Scientist: How does a small helical protein grip a site that mixes exposed hydrocarbon, acidic side chains and backbone groups otherwise served by water? The target is the ferredoxin subunit of a Variovorax non-heme iron oxygenase.

Target sequence: MTVRLCQWSDVLEGIPLRVVGPRSRQLAVFRVGEEVYVTEAACTHGRAWLTEGGQQGHHVHCPLHGGVFDVRTGASVSPPCTVALRTYRARVEAGFVNLAAEPTETR

Starting minibinder: SSSERLKKAKKLAKKLLKLINKIFFNSKFSEEEVEELLEEAEKFEPDDKDEEFKEFKKSMKKFLKAIKKGEDYIGEWNEFKRAYRRLRKAFN

Predicted complex (target, then binder):
């Protein structure tokens, strides 16, 4: 079972979208060409939304302290931030961005 | 036509993205670069009937003016993103 996050047409390249996911989690949705990536929206370095920063390709920039993350893996690319972002498996299906079902909650 | 106007809006949005990314990735930008973008924003002609194009122009100008004045621009950048997303949804 999948969880629908948002319409694919609402996700513009270079302009990440903040959405509410399962358990009211704040998630960030990124578009790179026809690829979709989903991470937690909060920067691991401080209290800032990654969706308010910049995006160049697979890199997202935290607006608060300049941390850069790779959205494919959640890995930090720059020194201020060393804690990786949590990532979520997602697919574009039928015009929507969907999360894969959690492994422990199946139907 | 609204299709031609959307194409011009997309070009301007890409230029704004390049500017903000220079800021976020610690690249330099010039006052002249900001002034040229302001002139392009002023020349952008929204349809009087379409609020989305009007809000796109207004938010773009607010953002660029904040950058020019050296003021906190994050709020204006967020307003622009919302306006541009609404525009893209309405005239896709």
């Amino acid at each position: 079972m999948t969880v629908r996050l948002c319409q694919w047409s609402d996700v513009l390249e270079g302009i990440p979208l903040r959405v509410v996911g399962p358990r009211s989690r704040q998630l960030a949705v990124f578009r790179v060409g026809e690829e979709v990536y989903v991470t937690e929206a909060a920067c691991t370095h401080g209290r800032a939304w990654l969706t308010e920063g910049g995006q160049q390709g697979h890199h997202v920039h935290c607006p608060l302290h300049g941390g850069v993350f790779d959205v494919r893996t959640g890995a930090s690319v720059s020194p201020p931030c060393t804690v990786a972002l949590r990532t979520y498996r997602a697919r574009v299906e039928a015009g929507f961005v969907n999360l894969a079902a959690e492994p422990t909650e199946t139907r | 036509s609204s299709s031609e106007r959307l194409k011009k809006a997309k070009k301007l949005a890409k230029k704004l993205l390049k500017l903000i990314n220079k800021i976020f990735f610690n690249s330099k930008f010039s006052e002249e670069e900001v002034e040229e973008l302001l002139e392009e924003a002023e020349k952008f002609e929204p349809d009087d009937k379409d609020e989305e194009f009007k809000e796109f122009k207004k938010s773009m100008k607010k953002f660029l003016k904040a950058i020019k004045k050296g003021e906190d621009y994050i709020g204006e950048w967020n307003e622009f993103k919302r306006a541009y997303r609404r525009l893209r949804k309405a005239f896709n």

Colleague: All structures and binding effects here are computed, not measured. The binder meets the target through helices 1 and 4, and each mutant builds on the running best.

Scientist: What does Y73F+K81R do to the starting design?

Colleague: Loop residue Y73 has no stable target contact. K81, on helix 4, touches target I15 and hydrogen-bonds to the target backbone at T51. Predicted affinity rises, and both substitutions are kept. R81 adds a bond to the backbone of target P16, and binder L17 gains target G14. Arginine's extra donors may help, though neither substitution is isolated.

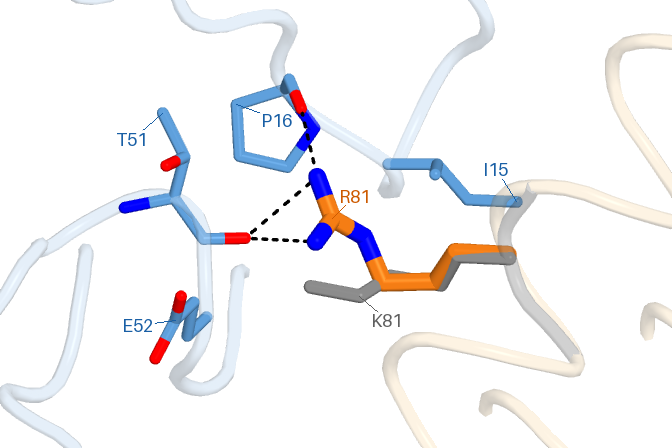
K81R, with the old side chain gray, the new one orange, and target I15, P16, T51 and E52 blue. Dashes in these pictures mark polar contacts in a single prediction; the text goes by what most predictions agree on, which may be fewer bonds.

Scientist: And I74V+R88Q, both on helix 4?

Colleague: I74 grazes target E52 and P63, while R88 rests against target L12. The mutant is inferior by the score and is dropped. V74 touches target P63 and Q88 still meets L12, so the contacts offer no clear explanation.

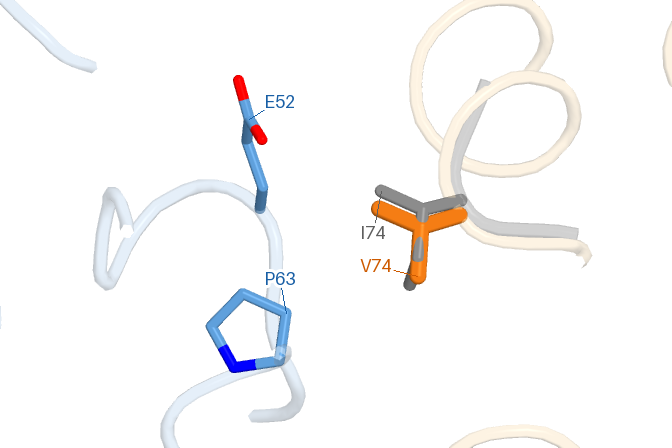
I74V beside target E52 and P63.

Scientist: What about F25H, on helix 1?

Colleague: F25 lies across target strand residues G54, Q56, H59, H61 and V68. Predicted affinity falls sharply, so F25 stays. Histidine hydrogen-bonds to target Q56 and H61 but touches only those. Its polar bonds probably cannot repay the loss of broad nonpolar packing.

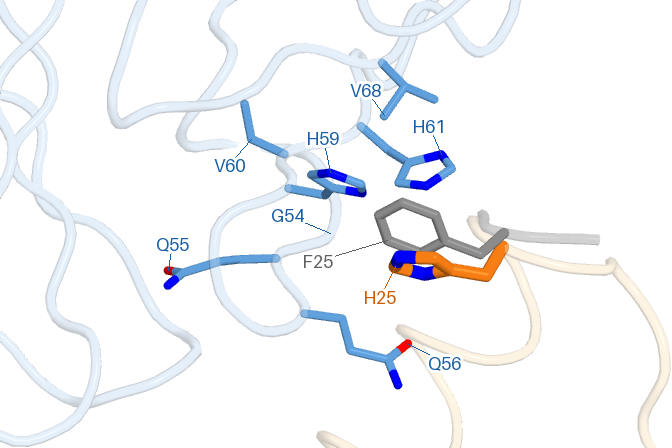
F25H with target G54, Q56, H59, H61 and V68.

Scientist: How does N21G+R81K fare?

Colleague: Both old residues bond to target backbone, N21 from helix 1 at Q55, and R81 at P16 and T51. The pair is expected to hurt and is discarded. The Q55 and P16 bonds disappear, as does one from binder N78 to target E52. Those losses may matter, and glycine may also loosen the helix.

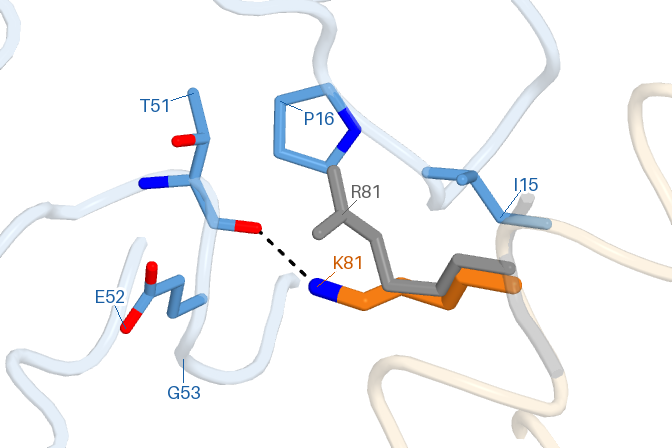
R81K near target I15, P16, T51 and E52.

Scientist: What happens with L64T+K89R?

Colleague: L64, on helix 3, makes no lasting target contact, and K89, on helix 4, forms a salt bridge with target D10. This mutant is superior by the score and becomes the running best. R89 keeps the bridge and also leans against D10, while T64 stays out of contact. A closer fit is plausible, but T64 could contribute indirectly.

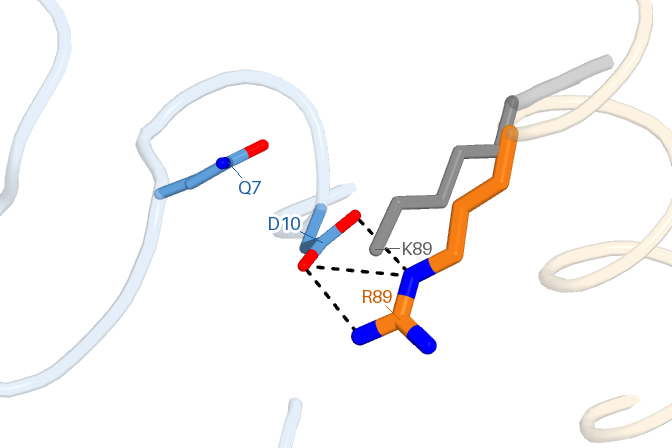
K89R with target Q7 and D10.

Scientist: And N78R+R81Q, along helix 4?

Colleague: N78 touches target E52, while R81 meets target I15 and the P16 and T51 backbone. The pair is predicted to boost binding and is carried forward. R78 forms a salt bridge with E52, which binder I74 and W77 now also press against, W77 bonding to its backbone. Q81 keeps I15 and T51 but loses P16, and binder L17 loses target G14. The gains around E52 seem to outweigh those losses.

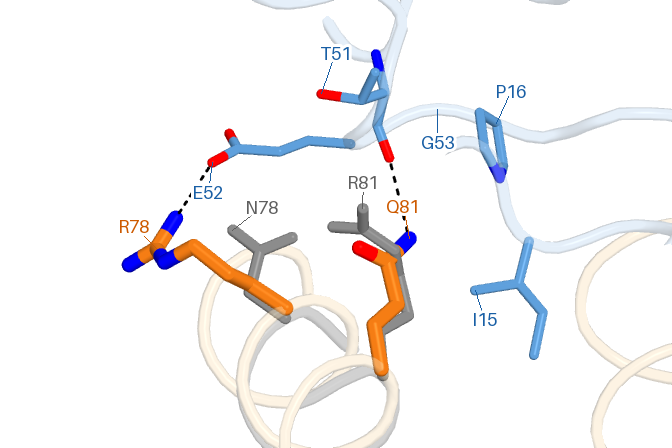
N78R+R81Q with target I15, P16, T51 and E52.

Scientist: What does L17F+F24I do on helix 1?

Colleague: Binder L17 touches target I15. F24 covers target G53, G54, H61 and P63, and its backbone bonds to H61. The mutant is predicted to be strongly deleterious and is dropped. No reliable bound arrangement emerges, so crowding at 17 and loss of the flat ring at 24 are only guesses.

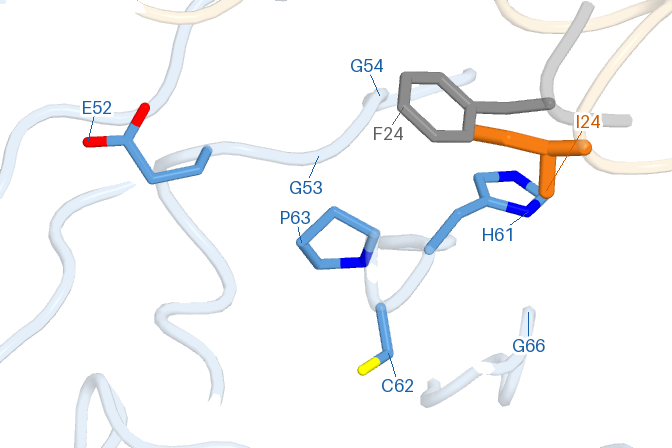
F24I with target G53, G54, H61 and P63.

Scientist: What about K8I+Y84I?

Colleague: K8, on helix 1, has no persistent target contact, while Y84, on helix 4, spans target L12 and I15. Predicted affinity falls steeply, and neither is kept. I84 reaches only L12, although binder W77 picks up I15. The ring probably covers this hydrophobic patch better, but K8I may share the blame.

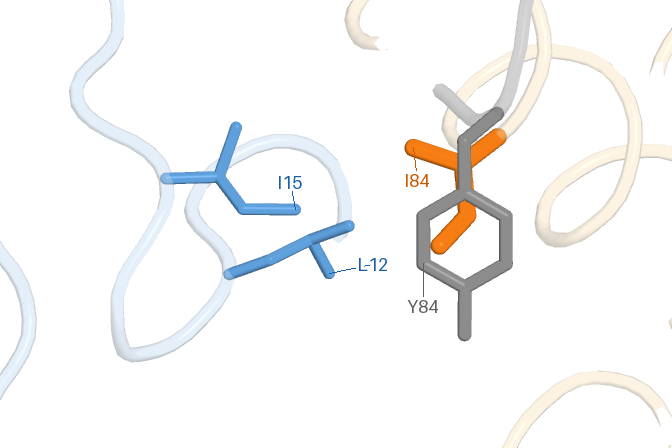
Y84I beside target L12 and I15.

Scientist: And R78E+R85A?

Colleague: R78 pairs with target E52. R85, also on helix 4, bonds to the backbone of target D10 and I15 and touches target D10 and L17. The mutant is far inferior by the score and is set aside. Its placement is too uncertain to read contacts, but glutamate could repel E52, and alanine's side chain cannot donate hydrogen bonds.

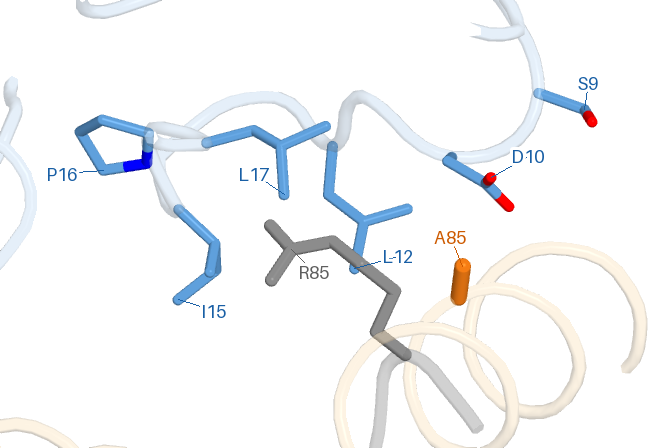
R85A with target D10, I15, P16 and L17.

Scientist: How do two methionines, F25M+R89M, compare?

Colleague: F25 spreads over the target strands, and R89 pairs with target D10. The substitutions are predicted to diminish binding and are not retained. M25 touches only target H61, M89 merely brushes D10, and binder F24 loses its backbone bond to H61. Reduced packing and lost charge pairing may both count.

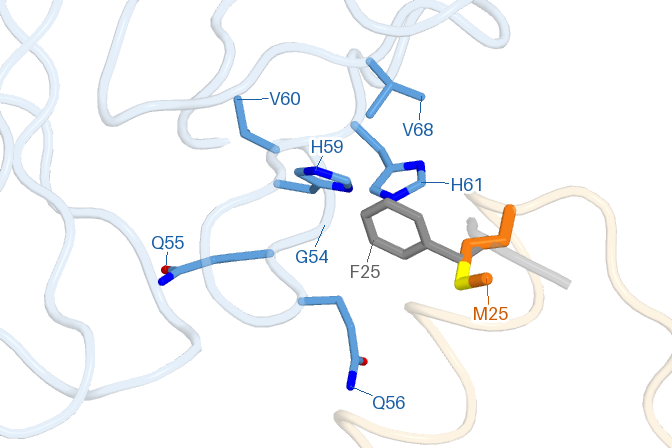
F25M with target G54, Q56, H59, H61 and V68.

Scientist: What does I23V do?

Colleague: I23, on helix 1, has no stable contact with the target. The substitution is predicted to be neutral, and the running best keeps I23. Valine makes no stable contact either, probably why trimming this side chain matters little.

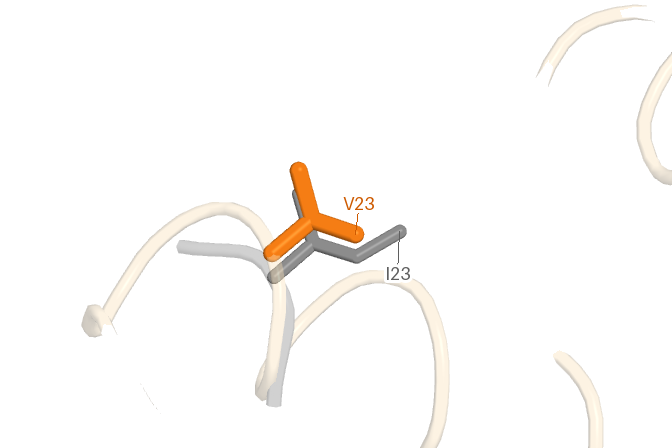
I23V, with no target residue close enough to draw.

Scientist: And L17E+F24M?

Colleague: Binder L17 rests on target I15, and F24 on target G53, G54, H61 and P63. The pair is expected to hurt greatly and is rejected. There is no dependable model of the complex, though a charge beside nonpolar I15 and a flexible chain replacing a ring could both be costly.

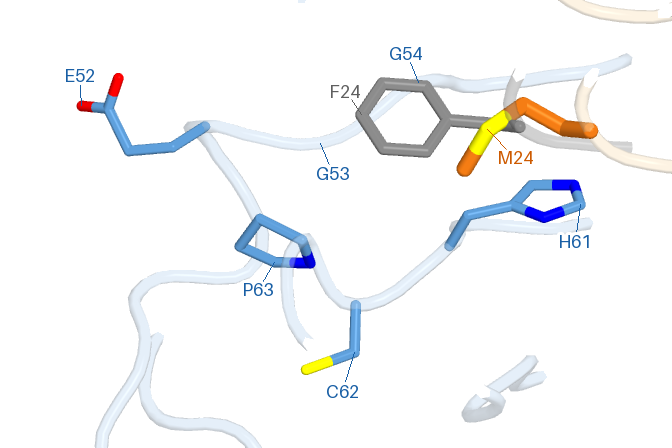
F24M near target G53, G54, H61 and P63.

Scientist: What comes of F25V+R85K?

Colleague: F25 covers the target strands, while R85 bonds to target backbone at D10 and I15. Predicted affinity falls a long way, so the running best stands. V25 reaches only target H61. K85 touches target I15 and L17 but trades the earlier bonds for one to the backbone of target P16. Binder F24 also loses target H61, and binder I74 loses target E52, suggesting a wider loosening.

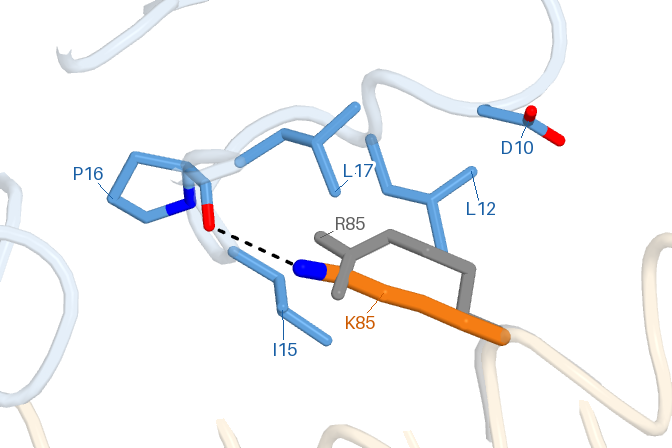
R85K with target D10, I15, P16 and L17.

Scientist: What about R85M+R89H?

Colleague: R85 bonds to the backbone of target D10 and I15, and R89 pairs with D10's charge. The mutant is inferior by the score, so both arginines stay. M85 lies against target I15 and L17 without hydrogen bonds, and H89 offers D10 a hydrogen bond instead of a salt bridge. Binder F25 and I74 also lose some packing. Hydrocarbon contact and a largely neutral ring apparently cannot replace these arginines together.

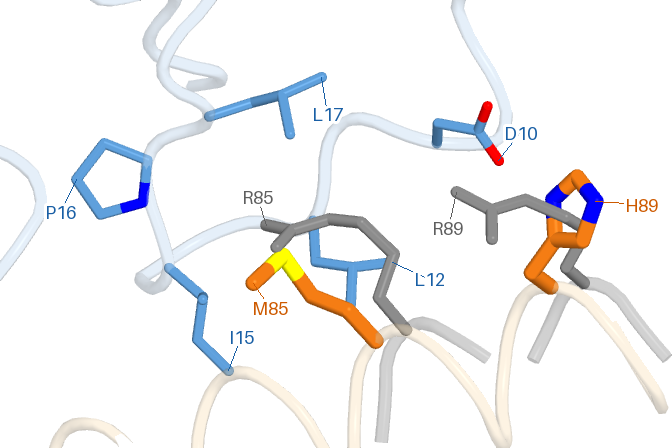
R85M+R89H with target D10, L12, I15 and L17.

Scientist: And I74V+R88E?

Colleague: I74 now sits against target E52 and P63, and R88 against target L12. The pair is predicted to diminish binding greatly and is dropped. V74 loses P63, while E88 still touches L12. That hardly explains so large an effect. Since I74V+R88Q cost less, a negative charge near target D10 may be unwelcome, although the running best has changed in between.

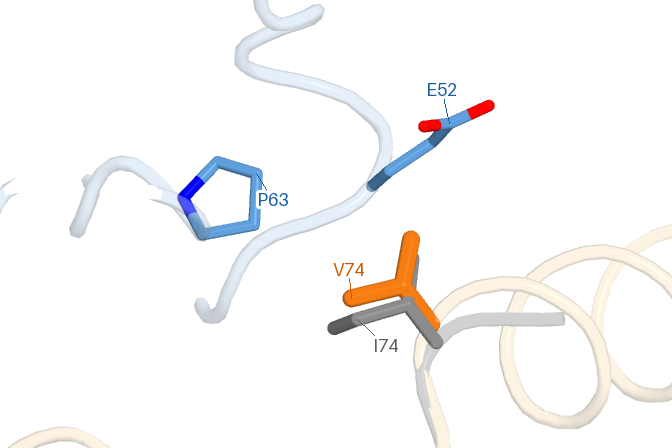
I74V with target E52 and P63.

Scientist: How does N21D+R78E turn out?

Colleague: N21 here only skims target Q55 and Q56, and R78 bridges to target E52. The mutant is predicted to be deleterious and is not kept. D21 touches Q56, while E78 stays against E52, putting like charges together. Exchanging attraction for repulsion is the likely cost, though N21D may contribute.

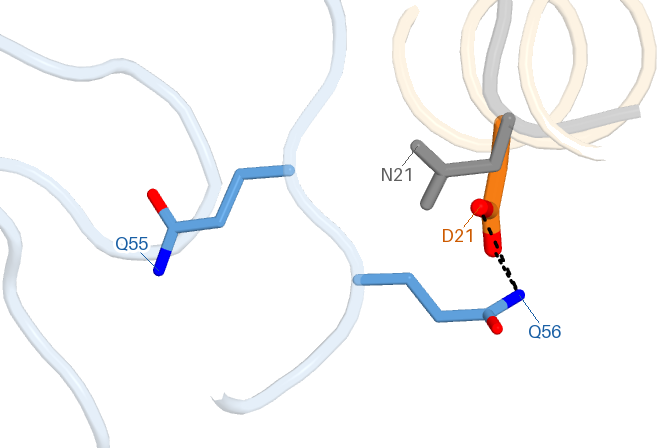
N21D beside target Q55 and Q56.

Scientist: What does L17V do alone?

Colleague: Binder L17 touches target I15. The substitution is predicted to be beneficial and joins the running best. Valine meets both G14 and I15 of the target, although binder W77 loses its bonds to target backbone and binder R85 its packing against target D10. The shorter side chain may nestle better against this loop.

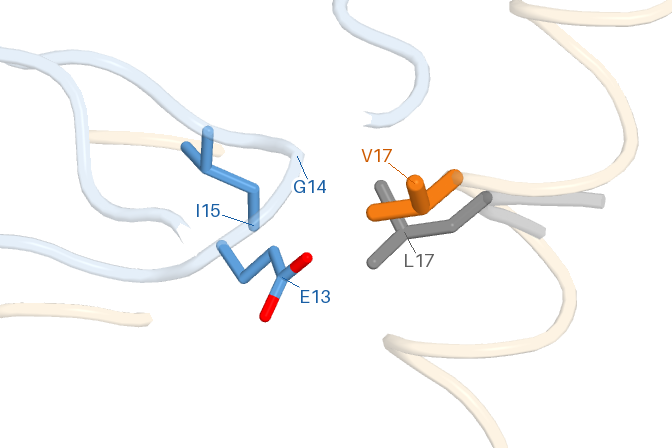
L17V with target E13, G14 and I15.

Scientist: And F24L?

Colleague: F24 covers target G53, G54, H61 and P63. Predicted affinity falls, so F24 stays. Leucine keeps G53, H61 and the backbone bond but misses G54 and P63. Binder I74 loses target E52, while binder W77 regains a bond to the backbone of target G53. A flat ring probably covers the glycines more fully than a branched chain.

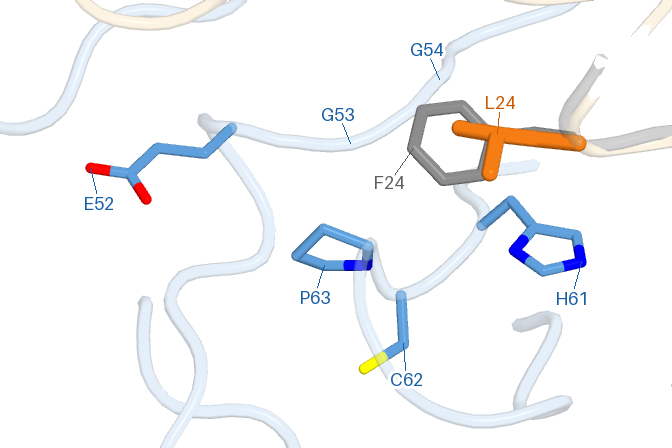
F24L with target G53, G54, H61 and P63.

Scientist: Which design is best overall?

Colleague: The one carrying L17V+L64T+Y73F+N78R+K81Q+K89R. It is far superior to the start by the score, and its interface is confidently predicted.

Final sequence: SSSERLKKAKKLAKKLVKLINKIFFNSKFSEEEVEELLEEAEKFEPDDKDEEFKEFKKSMKKFTKAIKKGEDFIGEWREFQRAYRRLRRAFN

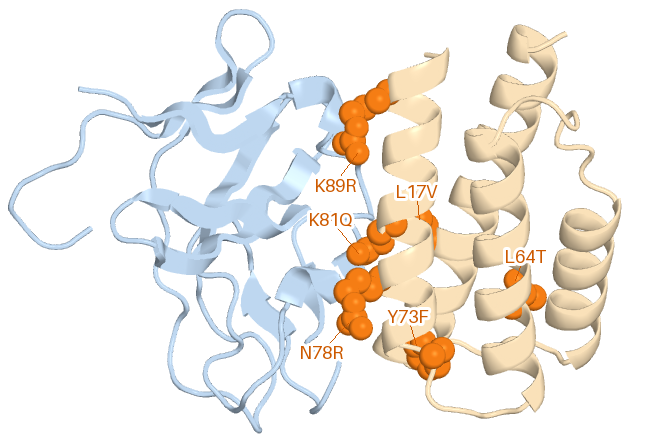
The final complex, with the target pale blue, the binder pale orange and side chains that differ from the start as orange spheres.

Scientist: So what does this target want from a binder?

Colleague: On helix 1, the predictions favor phenylalanines at 24 and 25, covering the surface around target G54 and H61, and a compact valine at 17 against target G14 and I15. Single substitutions support each choice.

On helix 4, the evidence comes from pairs and is less certain. The predictions favor arginines at 78 and 89 facing target E52 and D10, arginine at 85 bonding to target backbone, and a donor such as glutamine at 81 for the backbone of target T51. They also favor an aromatic at 84 over target L12 and I15, and keeping I74 and R88. They argue against replacing the rings with smaller or flexible side chains, removing the donors at 85, and placing acids at binder positions 17, 78 or 88.